# Swapping side chains on a minibinder for CowN

The target is the N(2)-fixation sustaining protein CowN from Burkholderiales: MNTVDRYRSFKGIDFDGQAARMIARIEAHTQGQNDPFWAYFFQRRNATEGMRYDDQLLLSSFVNQIRELLEARHDETGLAWLDQLETECF

The starting minibinder has 66 residues: SEEEKYREYAQEAYNALLAQKESKYGLSRPLLIYAARRYAENFYEEYGSEELADRLYDFLIREFLQ

Co-folded model of the target and the binder:
Amino acid sequence: MNTVDRYRSFKGIDFDGQAARMIARIEAHTQGQNDPFWAYFFQRRNATEGMRYDDQLLLSSFVNQIRELLEARHDETGLAWLDQLETECF
Amino acid sequence: SEEEKYREYAQEAYNALLAQKESKYGLSRPLLIYAARRYAENFYEEYGSEELADRLYDFLIREFLQ
Repeated sequence: MNTVDRYRSFKGIDFDGQAARMIARIEAHTQGQNDPFWAYFFQRRNATEGMRYDDQLLLSSFVNQIRELLEARHDETGLAWLDQLETECF
Repeated sequence: SEEEKYREYAQEAYNALLAQKESKYGLSRPLLIYAARRYAENFYEEYGSEELADRLYDFLIREFLQ
């Protein structure tokens, strides 16, 4: 039994590109806003000290806030991408 | 220390998942399991402790799975 491997190689489906395009879309919707939550969101993604989120963790940790943002912006394409991530990757 | 990092990491993960649970969409069981695994994997990648990574996963599942 090798429990270390479950943490090192447990990335079955690689959806880094899907996550990155969702992050870019979130940035486009929130750019220029002084919303403390979205500032925190991007601060966690770019952190060099303390807890840093990779893109998949960032999206899964805040999926409901992301859904609310996309609904408020009427972003049907973004909502479809989020649903795909939830169905196929989460 | 490594245990201080664990406490900080666990607190941040707990707060993020609590915010999901308290949102109007809630925190589904599949989402909880996925996020808890990712938190544990990322902790292990950064700090190298399998024991603390397993503890983090078990803590998050215990706190939110019901």

The site on CowN includes a loop carrying M51, Y53 and D54, a helical stretch from Q56 to R67, and residues near both ends of the chain, such as Y7 and F90. Every structure and binding change here is computed, with nothing measured in the lab. Each mutant is made from, and compared with, the best design so far, called the reference.

## Q to F at position 20, E to D at position 41

Problem: How is predicted binding affected by these swaps in binder helices 1 and 2?

Solution: Very negatively. Q20 hydrogen-bonds to target S61 and N64, and E41 rests against target Y7. The mutant cannot be placed reliably. Phenylalanine cannot replace those hydrogen bonds, but either swap could be responsible.

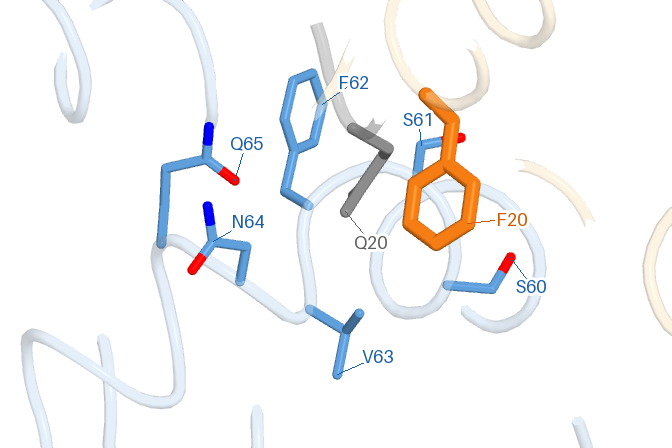
Q to F at position 20 near target S61, F62 and N64, with the old side chain gray, the new one orange and target residues blue. Each close-up shows one of several predicted models, with close polar atoms joined by dashes; the discussion ignores those that don't recur across predictions.

## K to S at position 24, E to K at position 45

Problem: Would this mutant be preferred over the reference for engaging CowN?

Solution: No; neither is predicted to bind better. K24, in the binder's loop, grazes target E71, while E45 in helix 2 brushes target Y7 and K11. Neither replacement holds a lasting contact, so little seems at stake.

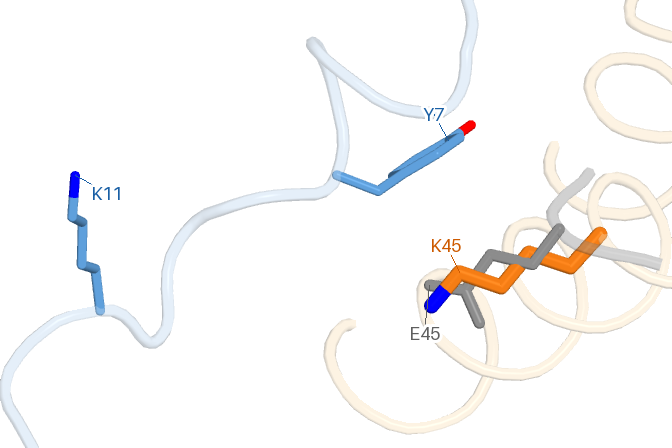
E to K at position 45, near target Y7 and K11.

## Y to F at position 25, R to D at position 38

Problem: Do these swaps weaken or strengthen modelled binding?

Solution: They weaken it greatly, leaving no trustworthy pose. Loop residue Y25 hydrogen-bonds to target E71, and R38 in helix 2 forms a salt bridge with target D54. Losing the hydroxyl or setting acid against acid could each contribute.

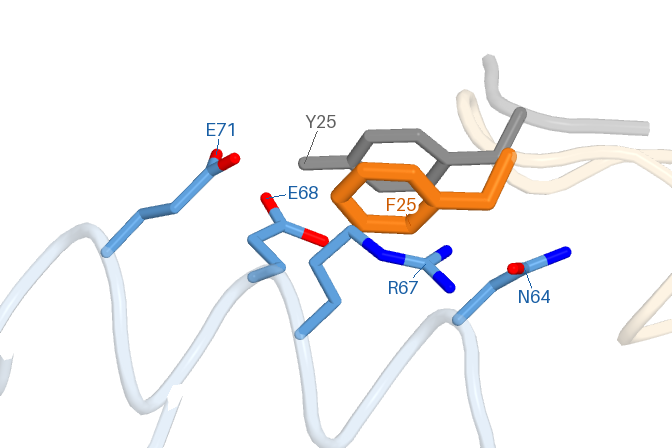
Y to F at position 25, laid onto the reference pose near target N64, R67 and E71.

## Y to F at position 34, Y to A at position 39

Problem: How is computed binding affected by these helix 2 swaps?

Solution: It isn't, really. F34 keeps tyrosine's packing against target S60 and F90, adding F15 and Q56. A39 gives up hydrogen bonds to target Y53 and S61 and most of its packing. Gains may offset losses.

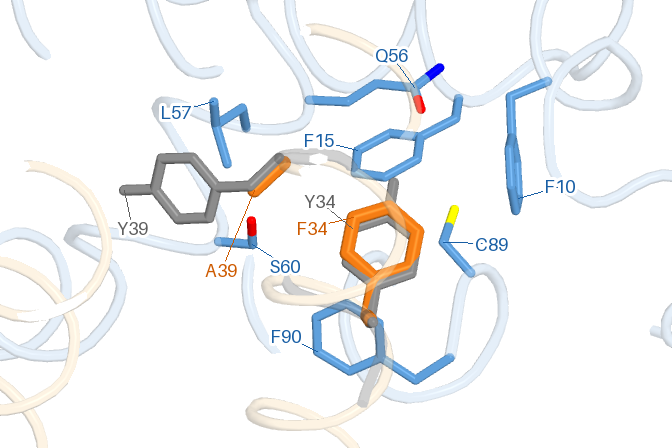
Y to F at position 34 and Y to A at position 39, near target F15, L57 and F90.

## E to R at position 50

Problem: Would this helix 3 mutant be preferred over the reference?

Solution: No; the predictions are about level. E50 hydrogen-bonds to target T3, whereas R50 only skims target V4. That bond appears dispensable.

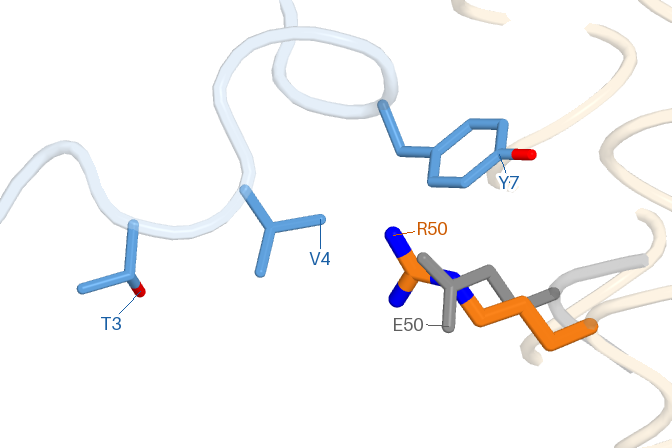
E to R at position 50, near target T3, V4 and Y7.

## R to H at position 38

Problem: Does this swap weaken or strengthen predicted binding?

Solution: It weakens it sharply. R38 lies along target Q56 and L57 and pairs with target D54; with histidine, no dependable pose emerges. Histidine is shorter and mostly uncharged, suggesting that reach and positive charge matter, which also fits the aspartate mutant.

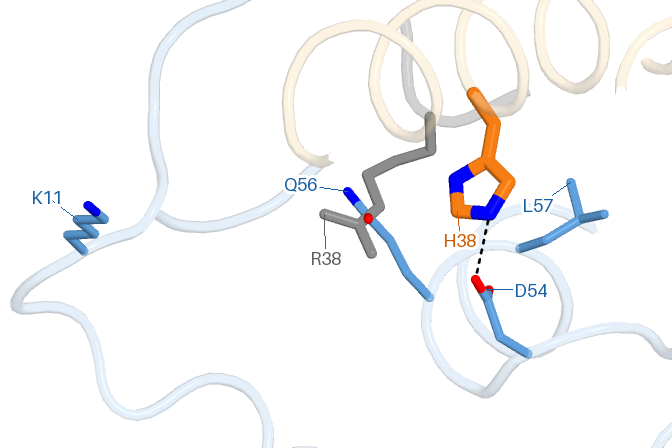
R to H at position 38, near target D54, Q56 and L57.

## Y to F at position 9, P to R at position 30

Problem: How is modelled binding affected by these swaps in helices 1 and 2?

Solution: Positively, and the mutant becomes the reference. F9 keeps the contact with target M51 and adds Y53. Where P30 has no regular partner, R30 hydrogen-bonds to the backbone of target T87 and F90. Arginine suits exposed backbone oxygens, though either swap may supply the gain.

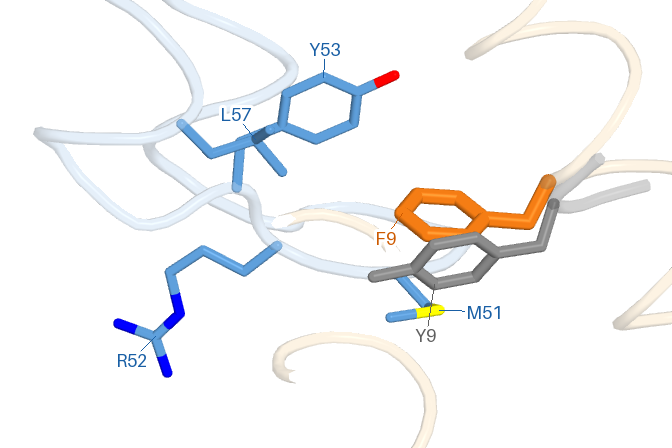
Y to F at position 9, near target M51 and Y53.

## E to Y at position 12, Y to E at position 25

Problem: Would this mutant be preferred for engaging the target?

Solution: No, the reference is predicted to bind better. In helix 1, Y12 loses glutamate's salt bridge to target R44 and hydrogen bond to target Y53. E25 gains a salt bridge to target R67 but leaves N64 and E71, and the losses apparently dominate.

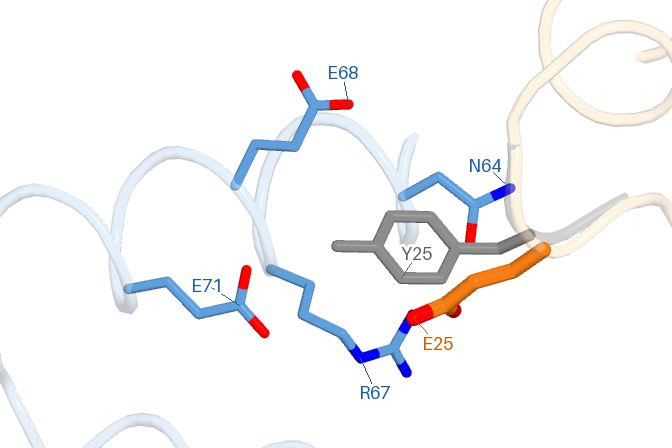
Y to E at position 25, near target N64, R67 and E71.

## S to H at position 23, Y to F at position 39

Problem: Do these swaps weaken or strengthen computed binding?

Solution: Neither; it's steady. In the loop, H23 trades serine's hydrogen bond to target N64 for one to target E68. F39 loses the bond to target S61 but still packs against target Y53 and L57, so the hydroxyl seems optional.

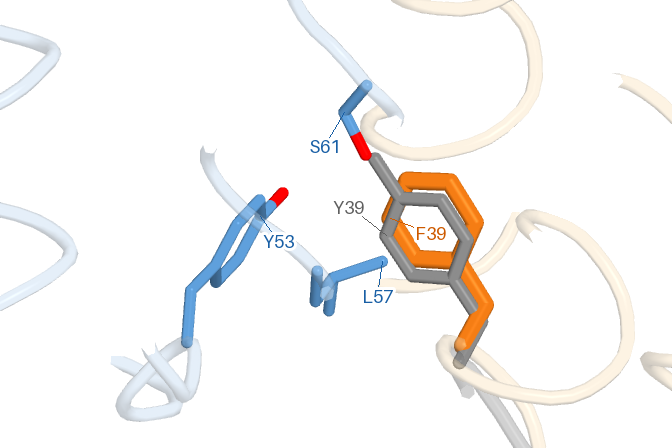
Y to F at position 39, near target Y53, L57 and S61.

## E to Y at position 12, E to L at position 50

Problem: How is predicted binding affected by this pair?

Solution: Negatively. Y12 again forfeits the bonds to target R44 and Y53, while L50 leans on target T3 and Y7 without glutamate's hydrogen bond. Two poorer mutants share Y12, making it the likelier culprit, though neither isolates it.

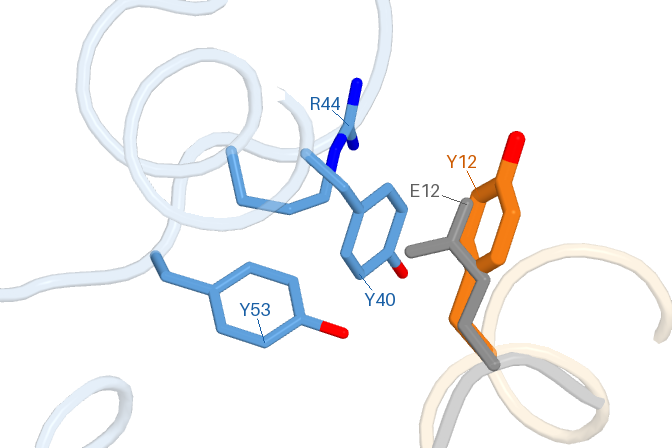
E to Y at position 12, near target Y40, R44 and Y53.

## L to R at position 31

Problem: Would this helix 2 mutant be preferred over the reference?

Solution: No, the reference is expected to bind better. L31 nestles against target S60 and F90. R31 instead bonds to target N64 and E86, while binder Q20 loses a hydrogen bond to N64. The new salt bridge to E86 probably cannot repay that disruption.

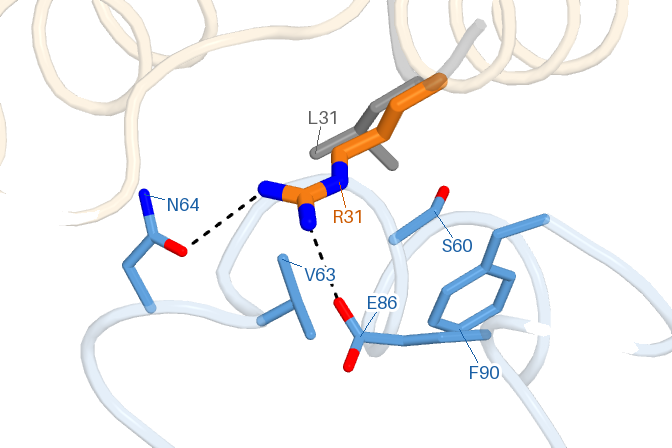
L to R at position 31, near target S60, N64 and E86.

## Y to A at position 39, E to A at position 50

Problem: Do these swaps weaken or strengthen modelled binding?

Solution: Neither; it holds. The alanines shed hydrogen bonds to target S61 and T3, along with most packing against target Y53 and L57. The contacts do not explain why this costs so little.

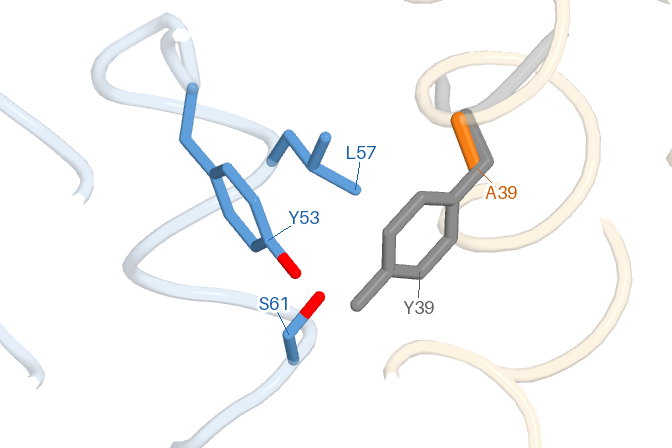
Y to A at position 39, near target Y53, L57 and S61.

## F to Y at position 9, Y to R at position 25

Problem: How is computed binding affected by these swaps?

Solution: Hardly at all. Y9 keeps target M51 but loses Y53. R25 turns the hydrogen bond with target E71 into a salt bridge, yet sits near the like charge of target R67. These effects may cancel.

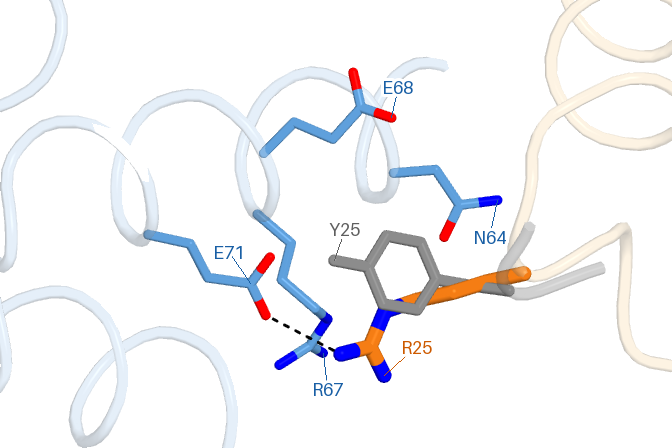
Y to R at position 25, near target R67 and E71.

## N to W at position 42

Problem: Would this helix 2 mutant be preferred for engaging CowN?

Solution: No, predicted binding is better for the reference. N42 hydrogen-bonds to both backbone and side chain of target D54. W42 only packs against target R52 and L57, suggesting that a small amide fits better than a bulky ring.

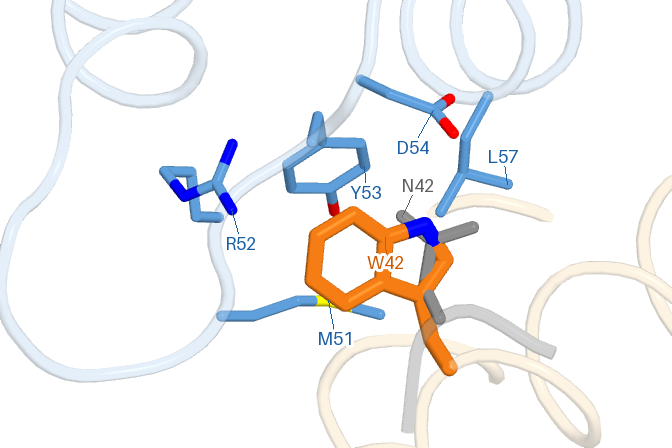
N to W at position 42, near target R52, D54 and L57.

## N to W at position 42, E to I at position 45

Problem: Does this pair weaken or strengthen predicted binding?

Solution: It weakens it severely, and the binder's placement becomes uncertain. Asparagine's bonds to target D54 are again removed. Isoleucine appears to deepen the loss, which the contacts leave unexplained, since E45 has no stable target partner.

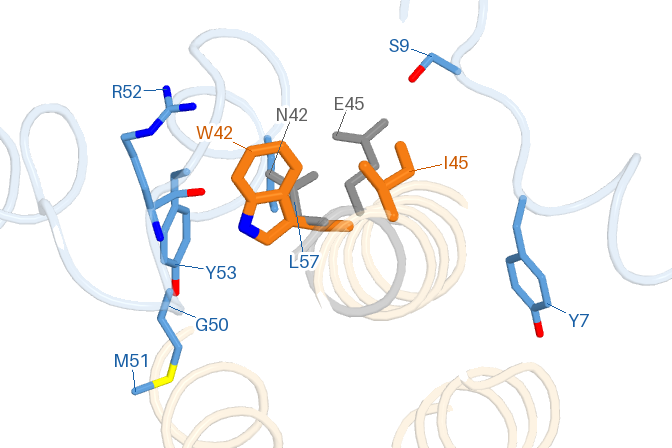
N to W at position 42 and E to I at position 45, near target Y7, R52 and L57.

## E to Q at position 46

Problem: How is modelled binding affected by this helix 2 swap?

Solution: Positively, and Q46 is carried forward. It keeps glutamate's packing against target M51 and adds a hydrogen bond to the backbone of target R52. An amide can donate to a backbone oxygen where a carboxylate cannot, which plausibly explains the gain.

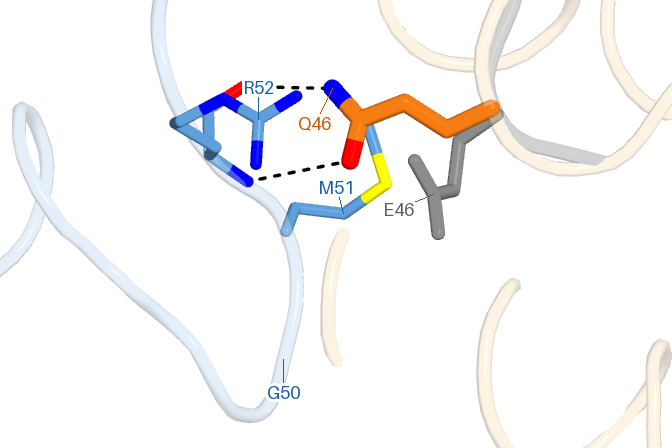
E to Q at position 46, near target G50, M51 and R52.

## Y to F at position 34, A to V at position 35

Problem: Would this helix 2 mutant be preferred over the reference?

Solution: Yes, it is predicted to bind better, and both swaps stay. F34 adds target F15 and C89 to its contacts with S60 and F90. A35 scarcely reaches the target, whereas V35 presses against target S60 and S61. Together they probably make a snugger fit.

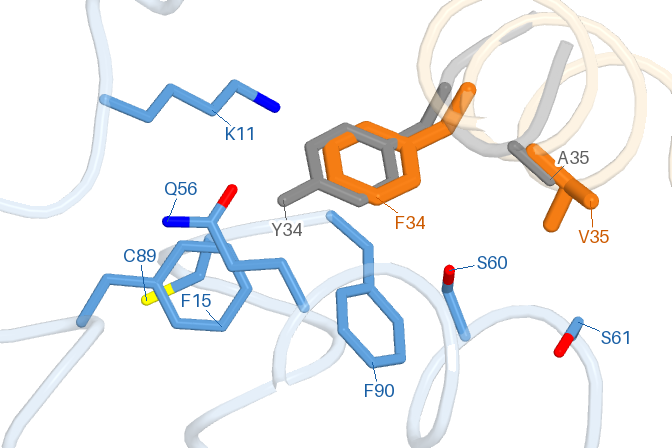
Y to F at position 34 and A to V at position 35, near target F15, S60, S61 and F90.

## F to W at position 9, Y to L at position 25

Problem: Do these swaps weaken or strengthen computed binding?

Solution: They strengthen it, and both are kept. W9 still covers target M51 and Y53, while L25 retains only target R67, giving up N64, E68 and E71. Binder E8 and E12 now meet target M51, and binder Q46 bonds to the backbone of target G50. This closer fit may outweigh the losses, which include E12's bonds to target R44 and Y53.

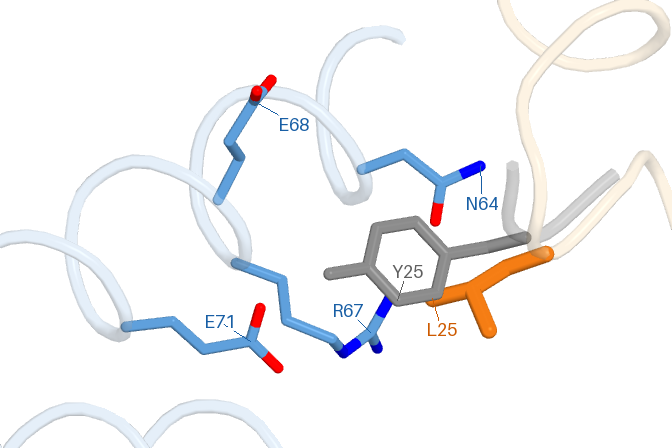
Y to L at position 25, near target N64, R67 and E71.

## The swaps taken together

The best design carries W9, L25, R30, F34, V35 and Q46, and is predicted to bind far better than the start.

Its sequence is: SEEEKYREWAQEAYNALLAQKESKLGLSRRLLIFVARRYAENFYEQYGSEELADRLYDFLIREFLQ

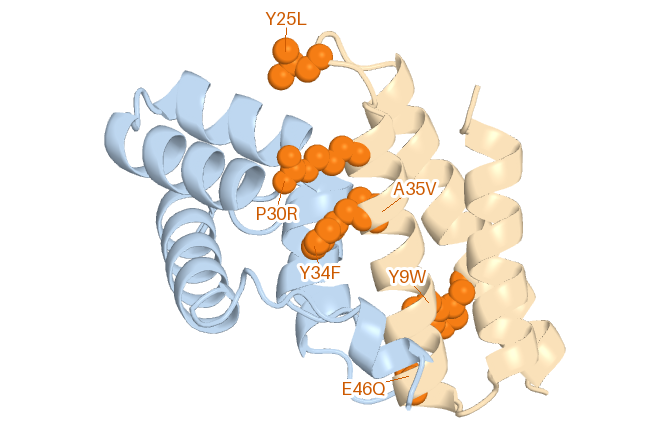
The final complex, with the target pale blue, the binder pale orange and the changed side chains as orange spheres.

## What CowN wants from a binder

The predictions favor specific polar partners for the target loop from G50 to D54: a long, positive side chain at binder position 38 and amides at 42 and 46. They also prefer leucine to arginine at 31, beside target S60. Single swaps support each preference.

Paired swaps give less certain support for an aromatic at binder position 9 against target M51 and Y53, arginine at 30 by the target's C-terminus, and hydrophobic residues at 34 and 35 around target S60. They also favor keeping binder E12 and Q20, the latter bonded to target S61 and N64.

Binder positions 25, 39 and 50 accept varied side chains. The predictions argue against aspartate or histidine at 38, aromatic rings at 12, 20 or 42, and a new salt bridge bought by disturbing the bonds around target N64.